Mutating an antibody Fv against a bacterial (4Fe-4S)-binding protein

The target was a bacterial (4Fe-4S)-binding protein, possibly a single domain of it: MIASIGGASALLIVTEPTVSGLHDMKRVAELAAHFKVPAMVCVNKYDLNPGQTDAIEELAKKQKMVVLGRIPFDPIFTESMIQGKTIFEYNQDSETSKTVKEIWYNLLSTIQ

The starting Fv, numbered sequentially along each chain: VH: EVQLVESGGGLVQPGGSLRLSCAASGFTFSDYRFHWVRQAPGKGLEWVAYIFVPVDSTYYADSVKGRFTISADTSKNTAYLQMNSLRAEDTAVYYCAREIDPTNINGDGLAYWGQGTLVTVSS VL: DIQMTQSPSSLSASVGDRVTITCRASQSISYDVAWYQQKPGKAPKLLIYSASSLYSGVPSRFSGSRSGTDFTLTISSLQPEDFATYYCQQYRSYPSTFGQGTKVEIK

Folding the sequences together gives this model.
Amino acid sequence: MIASIGGASALLIVTEPTVSGLHDMKRVAELAAHFKVPAMVCVNKYDLNPGQTDAIEELAKKQKMVVLGRIPFDPIFTESMIQGKTIFEYNQDSETSKTVKEIWYNLLSTIQ
Amino acid sequence: EVQLVESGGGLVQPGGSLRLSCAASGFTFSDYRFHWVRQAPGKGLEWVAYIFVPVDSTYYADSVKGRFTISADTSKNTAYLQMNSLRAEDTAVYYCAREIDPTNINGDGLAYWGQGTLVTVSS
Amino acid sequence: DIQMTQSPSSLSASVGDRVTITCRASQSISYDVAWYQQKPGKAPKLLIYSASSLYSGVPSRFSGSRSGTDFTLTISSLQPEDFATYYCQQYRSYPSTFGQGTKVEIK
Repeated sequence: MIASIGGASALLIVTEPTVSGLHDMKRVAELAAHFKVPAMVCVNKYDLNPGQTDAIEELAKKQKMVVLGRIPFDPIFTESMIQGKTIFEYNQDSETSKTVKEIWYNLLSTIQ
Repeated sequence: EVQLVESGGGLVQPGGSLRLSCAASGFTFSDYRFHWVRQAPGKGLEWVAYIFVPVDSTYYADSVKGRFTISADTSKNTAYLQMNSLRAEDTAVYYCAREIDPTNINGDGLAYWGQGTLVTVSS
Repeated sequence: DIQMTQSPSSLSASVGDRVTITCRASQSISYDVAWYQQKPGKAPKLLIYSASSLYSGVPSRFSGSRSGTDFTLTISSLQPEDFATYYCQQYRSYPSTFGQGTKVEIK
């Protein structure tokens, strides 16, 4: 963890709305701050615990991290994997595929 | 100087089609998310759809999914709402609106609104 | 979908009164609430975004606050131009949703 953070230009933290997800995000964020590596956050399966998602995003903003967005829990990830496809190959028009595309655009805009 | 101007409203029979336009000026059109919000006569506001122009991604309210299509033409700085299979309950003033800041990933308030265009669906 | 339950549906107040309007979200939505003012025959105007951030050009008598899933719009001293209908909106999840509105009338 520490060695790869020290060499990075930017860091993306993908977490889930759990107590352990909040704890892990906080630890990675503290390391990123120590090495002065800008950090960004995305909460996966955010709708499984909206309150914990909010807590993660609020902590991220307090620590000056960019919140790139949220990905809902969606069976499309499992369904596409069973067929050996990305979610975009499986169904690029799904709402989840559109959300991931927006997050990717926002990531690229942030690191520029 | 930001302006949004809707057009294309009118009277249409149930089952008919109509295309609304939202002509935009005063900002870089291709950077933004555009929303359609409607208001039935004497009723509250109802969100209808959005388009995020940079990646051409769209979302729709369940009440219009499969019947309405939002799109954008960056060469004309115009967003569109194609409305098919219209029903009486689609009767409303339709507003086009834009968010404050295109860098707010999760959205923010709708700071700019057009004047609205009336769609009446009646036999 | 997230429901925004707005109250009251209407109220009567005098110029100078403190007016409070509330919205309750059906689930946690962080600070992703906006408040709008709408006068008859006009498009809505944005007042507050991010629950408590005052939009540019909006008078400082307007303020917003959050307590959990309860959101409040306050007009500290009502002015004659503030008679309108007010809406809250959550933009946390799509479909985005509005409260049903609160009509503020002169006593």

All structures and outcomes here were predicted by computation, and none has been tested experimentally.

The first trial, heavy-chain Arg33→Ser, was predicted to diminish binding severely. Arg33, in CDR-H1, had formed a salt bridge with the target's Glu102, and the variant could not be placed reliably. Serine is short and neutral, so losing that charge pair was the likely cause.

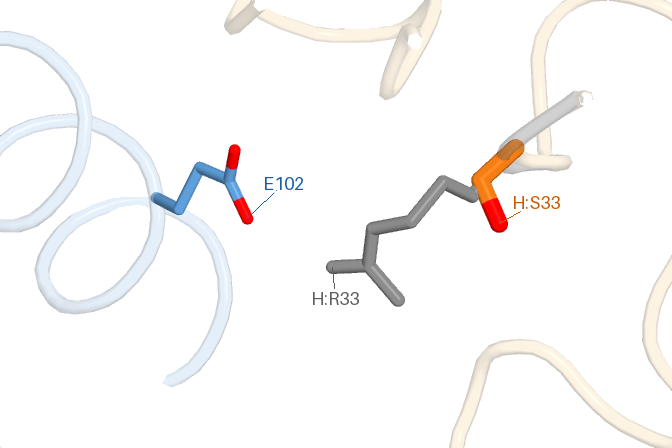
Heavy-chain Arg33→Ser overlaid on the earlier pose, with the old side chain gray, the new one orange and the target's Glu102 blue. Dashes in these pictures mark polar contacts in a single prediction; the text goes by what most predictions agree on, which may be fewer bonds.

With heavy-chain Val55→Tyr and light-chain Arg92→Gln, the second trial underperformed badly in silico. Val55 in CDR-H2 had rested against the target's Lys101, Glu102 and Tyr105, while Arg92 in CDR-L3 had paired with its Asp54 and Glu57. No dependable pose emerged. Either the bulky ring or the lost charge could have been responsible.

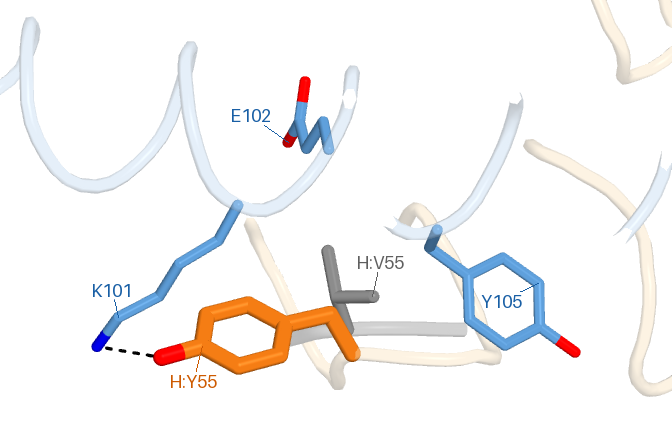
Heavy-chain Val55→Tyr beside the target's Lys101, Glu102 and Tyr105.

The third trial combined heavy-chain Arg33→Tyr with light-chain Ser30→Gly and was expected to give a far weaker binder. Its placement was uncertain. Tyrosine has reach but no positive charge to offer the target's Glu102, and glycine removed a CDR-L1 side chain that had lain against the target's Asp54.

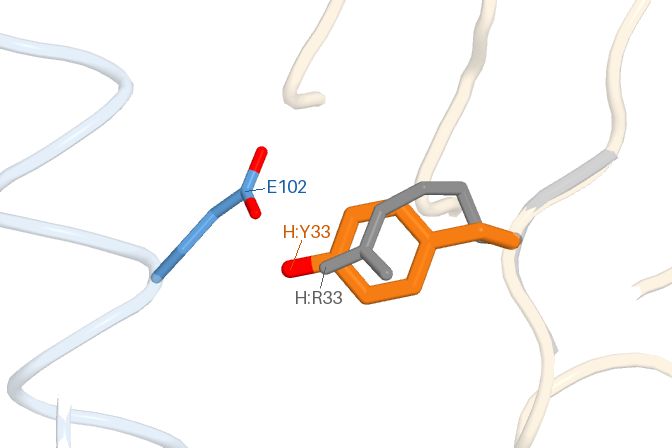
Heavy-chain Arg33→Tyr overlaid on the earlier pose, with the target's Glu102.

In the fourth trial, light-chain Ser28→Ala and Ile29→Arg were predicted to diminish binding sharply. Both original residues had hydrogen-bonded to the target's Asp54, Ile29 through its backbone, and the model found no convincing complex for the variant. Alanine lacks the hydroxyl, and arginine may have distorted CDR-L1, since a hydrophobic residue here usually anchors that loop.

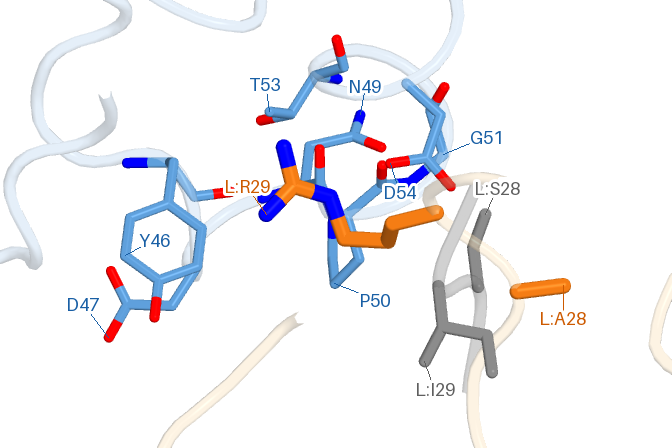
Light-chain Ile29→Arg and Ser28→Ala overlaid on the earlier pose, near the target's Tyr46, Pro50 and Asp54.

Heavy-chain Thr58→Val and light-chain Ser28→Asn, the fifth trial, underperformed by a wide margin in silico. Thr58 had hydrogen-bonded to the target's Lys98 through both backbone and side chain, and valine keeps its shape without the hydroxyl. Asparagine may also have crowded the spot between the target's Pro50 and Asp54. With no trustworthy pose, the two effects could not be separated.

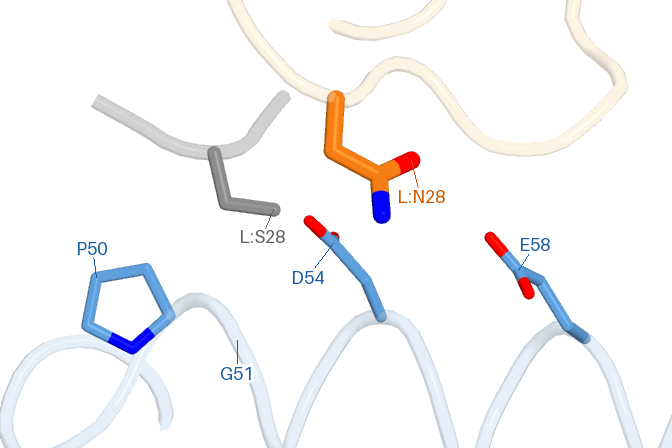
Light-chain Ser28→Asn with the target's Pro50, Gly51, Asp54 and Glu58.

A much weaker binder was expected from the sixth trial, heavy-chain Phe52→Val. The CDR-H2 ring had lain across the target's Glu102 and Tyr105, and the variant had no well-defined binding mode. Valine was probably too short to cover this part of the helix.

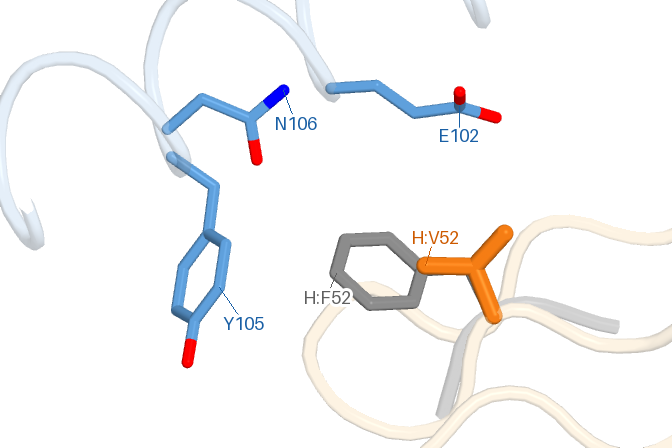
Heavy-chain Phe52→Val facing the target's Glu102, Tyr105 and Asn106.

The seventh trial, heavy-chain Phe52→Tyr with light-chain Ile29→Val, was predicted to diminish binding. Tyrosine kept the same partners as phenylalanine, whereas Val29 lost the backbone hydrogen bond to the target's Asp54 and only grazed it. That suggested a loosened CDR-L1, although contacts also shifted elsewhere and the added hydroxyl may have contributed.

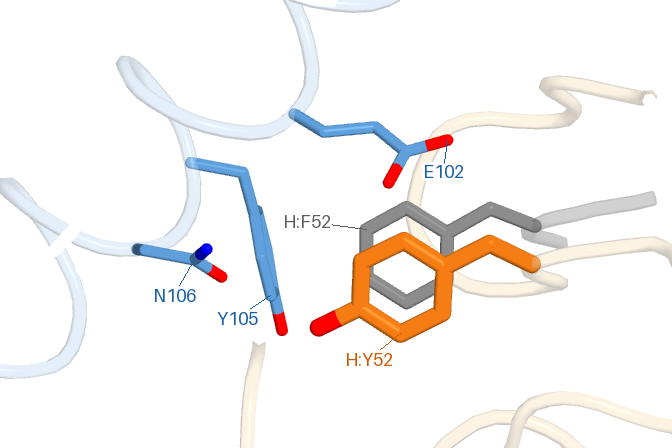
Heavy-chain Phe52→Tyr next to the target's Glu102, Tyr105 and Asn106.

Heavy-chain Ile105→Phe, the eighth trial, outperformed the starting design in silico. At this CDR-H3 position, isoleucine had touched the target's Leu68 and Asn106; phenylalanine kept both and reached Val66 too, probably covering the hydrophobic patch more fully. Light-chain Ser30 also gained a hydrogen bond to the target's Glu58, while heavy-chain Asn106 lost one to its Arg70. This variant became the template.

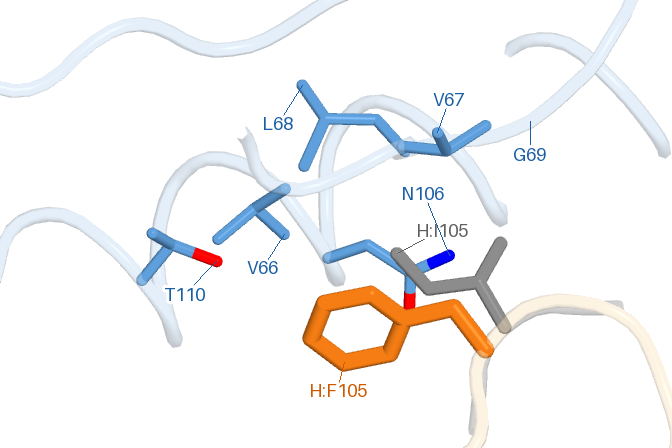
Heavy-chain Ile105→Phe among the target's Val66, Leu68 and Asn106.

The ninth trial paired heavy-chain Phe105→Ile with light-chain Ser30→Gly and was expected to bind more weakly than the template. Isoleucine sat along the target's residues 67 to 69, giving up Val66 and Asn106. Glycine lost the hydrogen bonds to the target's Asp54 and Glu58, and neighboring light-chain Ile29 let go of Asp54. Both mutations plausibly cost something.

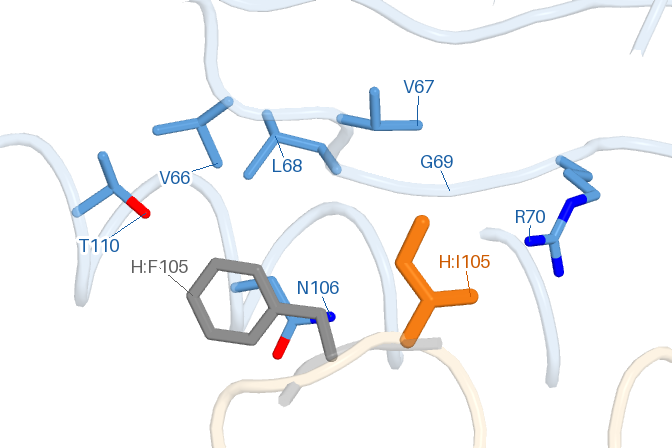
Heavy-chain Phe105→Ile along the target's loop from Val66 to Arg70.

Heavy-chain Phe52→Leu and Ser57→Thr were predicted to boost binding in the tenth trial. Leucine stayed on the target's Glu102 but left Tyr105, so an aromatic ring was apparently dispensable, given more reach than valine's. Threonine kept serine's hydrogen bond to Glu102 and added packing against the target's Lys101, presumably through its extra methyl group. Neither could be credited alone, and both entered the template.

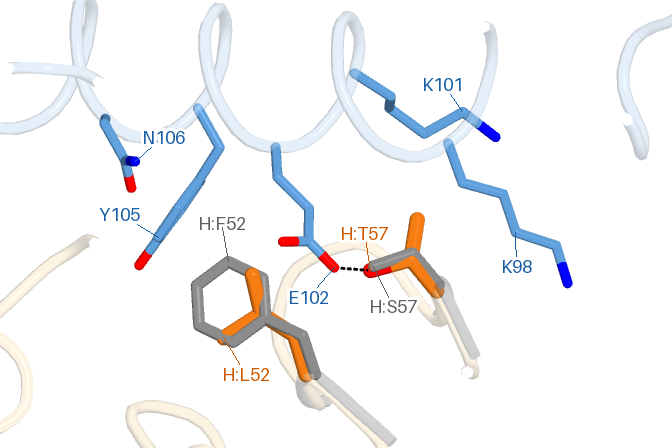
Heavy-chain Ser57→Thr and Phe52→Leu against the target's Lys98, Lys101, Glu102 and Tyr105.

The eleventh trial, heavy-chain Phe105→Ile alone, underperformed the template in silico. Isoleucine gained a backbone hydrogen bond to the target's Asn106 but lost Val66 and Ser109, both of which the ring had reached. Broad coverage seemed to matter more here than another polar contact.

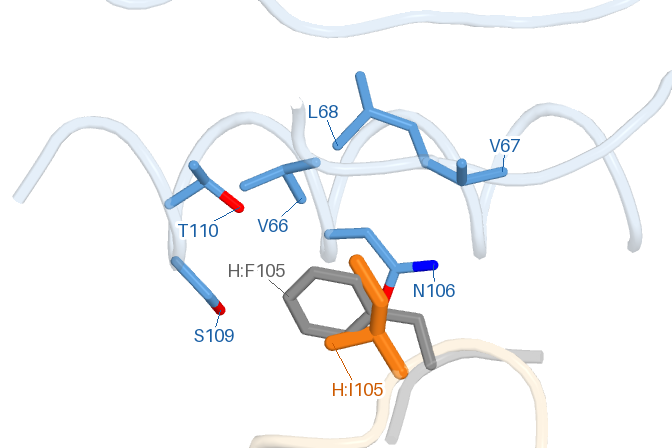
Heavy-chain Phe105→Ile with the target's Val66, Leu68, Asn106 and Ser109.

In the twelfth trial, heavy-chain Thr57→Asn and Phe105→Leu were expected to make a far weaker binder. Asparagine hydrogen-bonded to the target's Lys98 and Lys101 but abandoned Glu102. Leucine retained only the target's Asn106, leaving Val66, Leu68 and Ser109. The new polar contacts apparently could not offset losses at both sites.

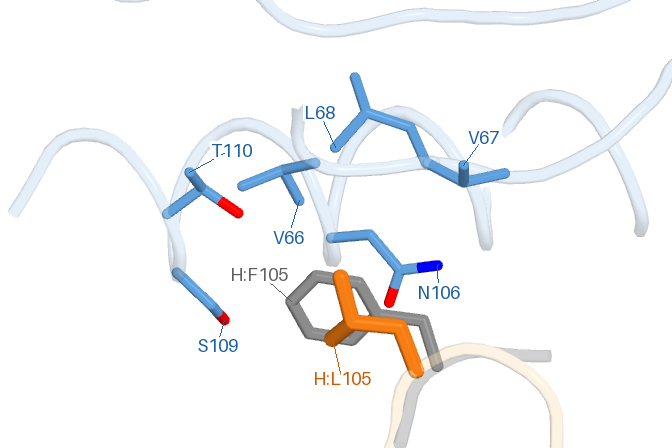
Heavy-chain Phe105→Leu near the target's Val66, Leu68, Asn106 and Ser109.

Light-chain Ser28→Thr, the thirteenth trial, performed about as well as the template in silico. Threonine preserved the contact with the target's Pro50 and the hydrogen bond to Asp54. It added packing on Asp54, but light-chain Ile29 lost its backbone bond to that residue, perhaps an even trade. Serine stayed in the template.

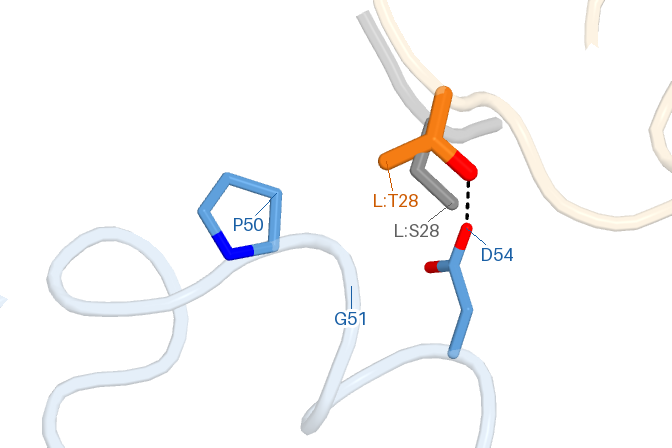
Light-chain Ser28→Thr beside the target's Pro50, Gly51 and Asp54.

The fourteenth trial, heavy-chain Leu52→Phe with light-chain Ser30→Ile, was predicted to diminish binding. Phenylalanine regained the target's Tyr105, but isoleucine lay against its Asp54 and Glu58 without serine's hydrogen bonds. A nonpolar side chain beside two carboxylates was a plausible liability, though heavy-chain Thr58 and Tyr59 also lost hydrogen bonds.

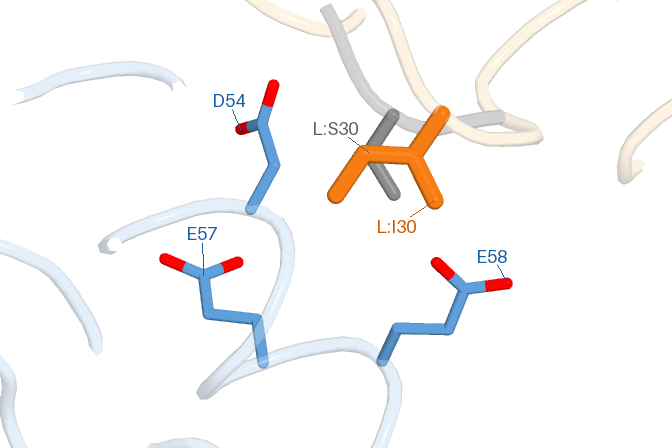
Light-chain Ser30→Ile facing the target's Asp54, Glu57 and Glu58.

A stronger binder was expected from heavy-chain Tyr59→Phe and light-chain Ser93→Asn, the fifteenth trial. Phenylalanine, in CDR-H2, still leaned on the target's Glu95 and Lys98 but gave up tyrosine's hydrogen bonds to Glu95 and Thr99. Asn93 in CDR-L3 only brushed the target's Tyr46 and Arg70, where serine had brushed Tyr46. These contacts did not explain the gain. Both mutations joined the template.

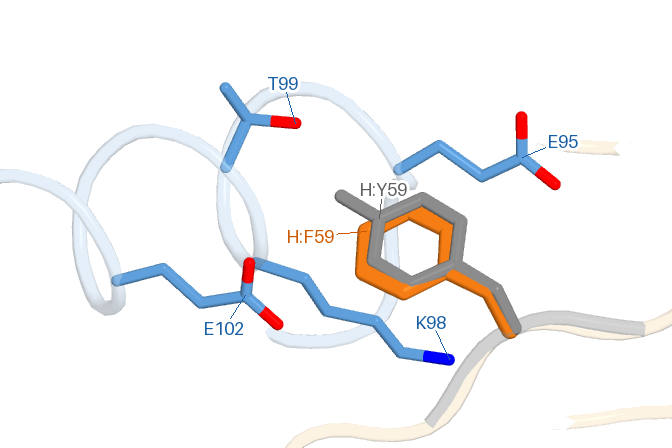
Heavy-chain Tyr59→Phe with the target's Glu95, Lys98, Thr99 and Glu102.

The sixteenth trial, light-chain Arg92→Asp, underperformed drastically in silico. Arginine had formed salt bridges with the target's Asp54 and Glu57, despite lying close to its Arg70. The variant could not be positioned with any certainty, probably because aspartate replaced attraction to those acids with repulsion.

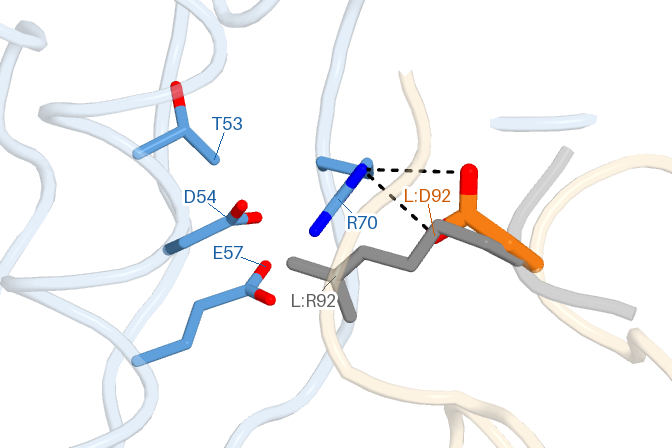
Light-chain Arg92→Asp near the target's Asp54, Glu57 and Arg70.

Heavy-chain Tyr50→Trp was predicted to diminish binding in the seventeenth trial. Tyr50 in CDR-H2 had packed against and hydrogen-bonded to the target's Glu102, whereas tryptophan scarcely reached it. The salt bridge from heavy-chain Arg33 disappeared too, suggesting that the larger ring disturbed the whole cluster around this glutamate.

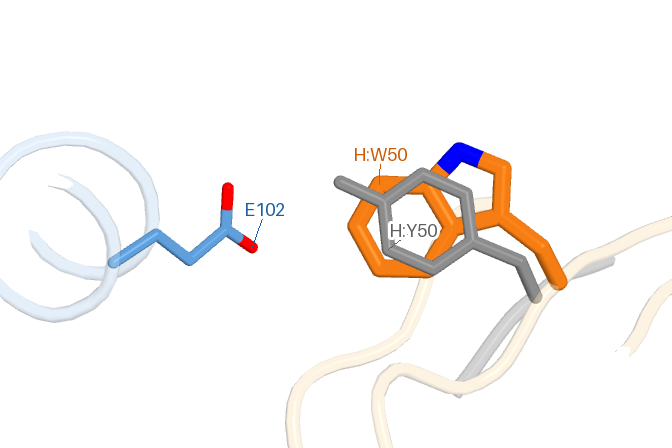
Heavy-chain Tyr50→Trp beside the target's Glu102.

The best design came from the fifteenth trial and carried heavy-chain Phe52→Leu, Ser57→Thr, Tyr59→Phe and Ile105→Phe, plus light-chain Ser93→Asn. It far outperformed the starting design in silico, with a confidently predicted interface.

Its sequence was: VH: EVQLVESGGGLVQPGGSLRLSCAASGFTFSDYRFHWVRQAPGKGLEWVAYILVPVDTTFYADSVKGRFTISADTSKNTAYLQMNSLRAEDTAVYYCAREIDPTNFNGDGLAYWGQGTLVTVSS VL: DIQMTQSPSSLSASVGDRVTITCRASQSISYDVAWYQQKPGKAPKLLIYSASSLYSGVPSRFSGSRSGTDFTLTISSLQPEDFATYYCQQYRNYPSTFGQGTKVEIK

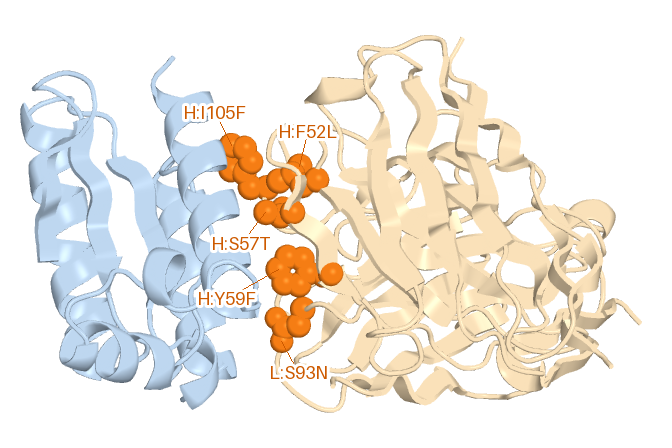
The final complex, with the target pale blue, the binder pale orange and side chains that differ from the start as orange spheres.

The predictions favored a binder that meets two acidic sites with arginines and small or well-placed hydroxyl groups. The target's Glu102 was held by heavy-chain Arg33, Tyr50 and Thr57, with Leu52 packed alongside. Its Asp54, Glu57 and Glu58 were met by light-chain Arg92, framework Arg66, Ser30, serine or threonine at 28, and the backbone of Ile29. The target's Val66 and Leu68 preferred phenylalanine at heavy-chain 105 over smaller aliphatic residues. Heavy-chain Val55, Thr58, Phe59 and Lys65 completed the grip on the target's helix from Glu95 to Tyr105, though none was tested alone.

The predictions argued against removing the charge at heavy-chain 33, reversing it at light-chain 92, shrinking heavy-chain 52 to valine or enlarging heavy-chain 50 to tryptophan. Loss of the hydroxyls at heavy-chain 57 and 58 or light-chain 28 and 30 was also disfavored, but only ever alongside another mutation.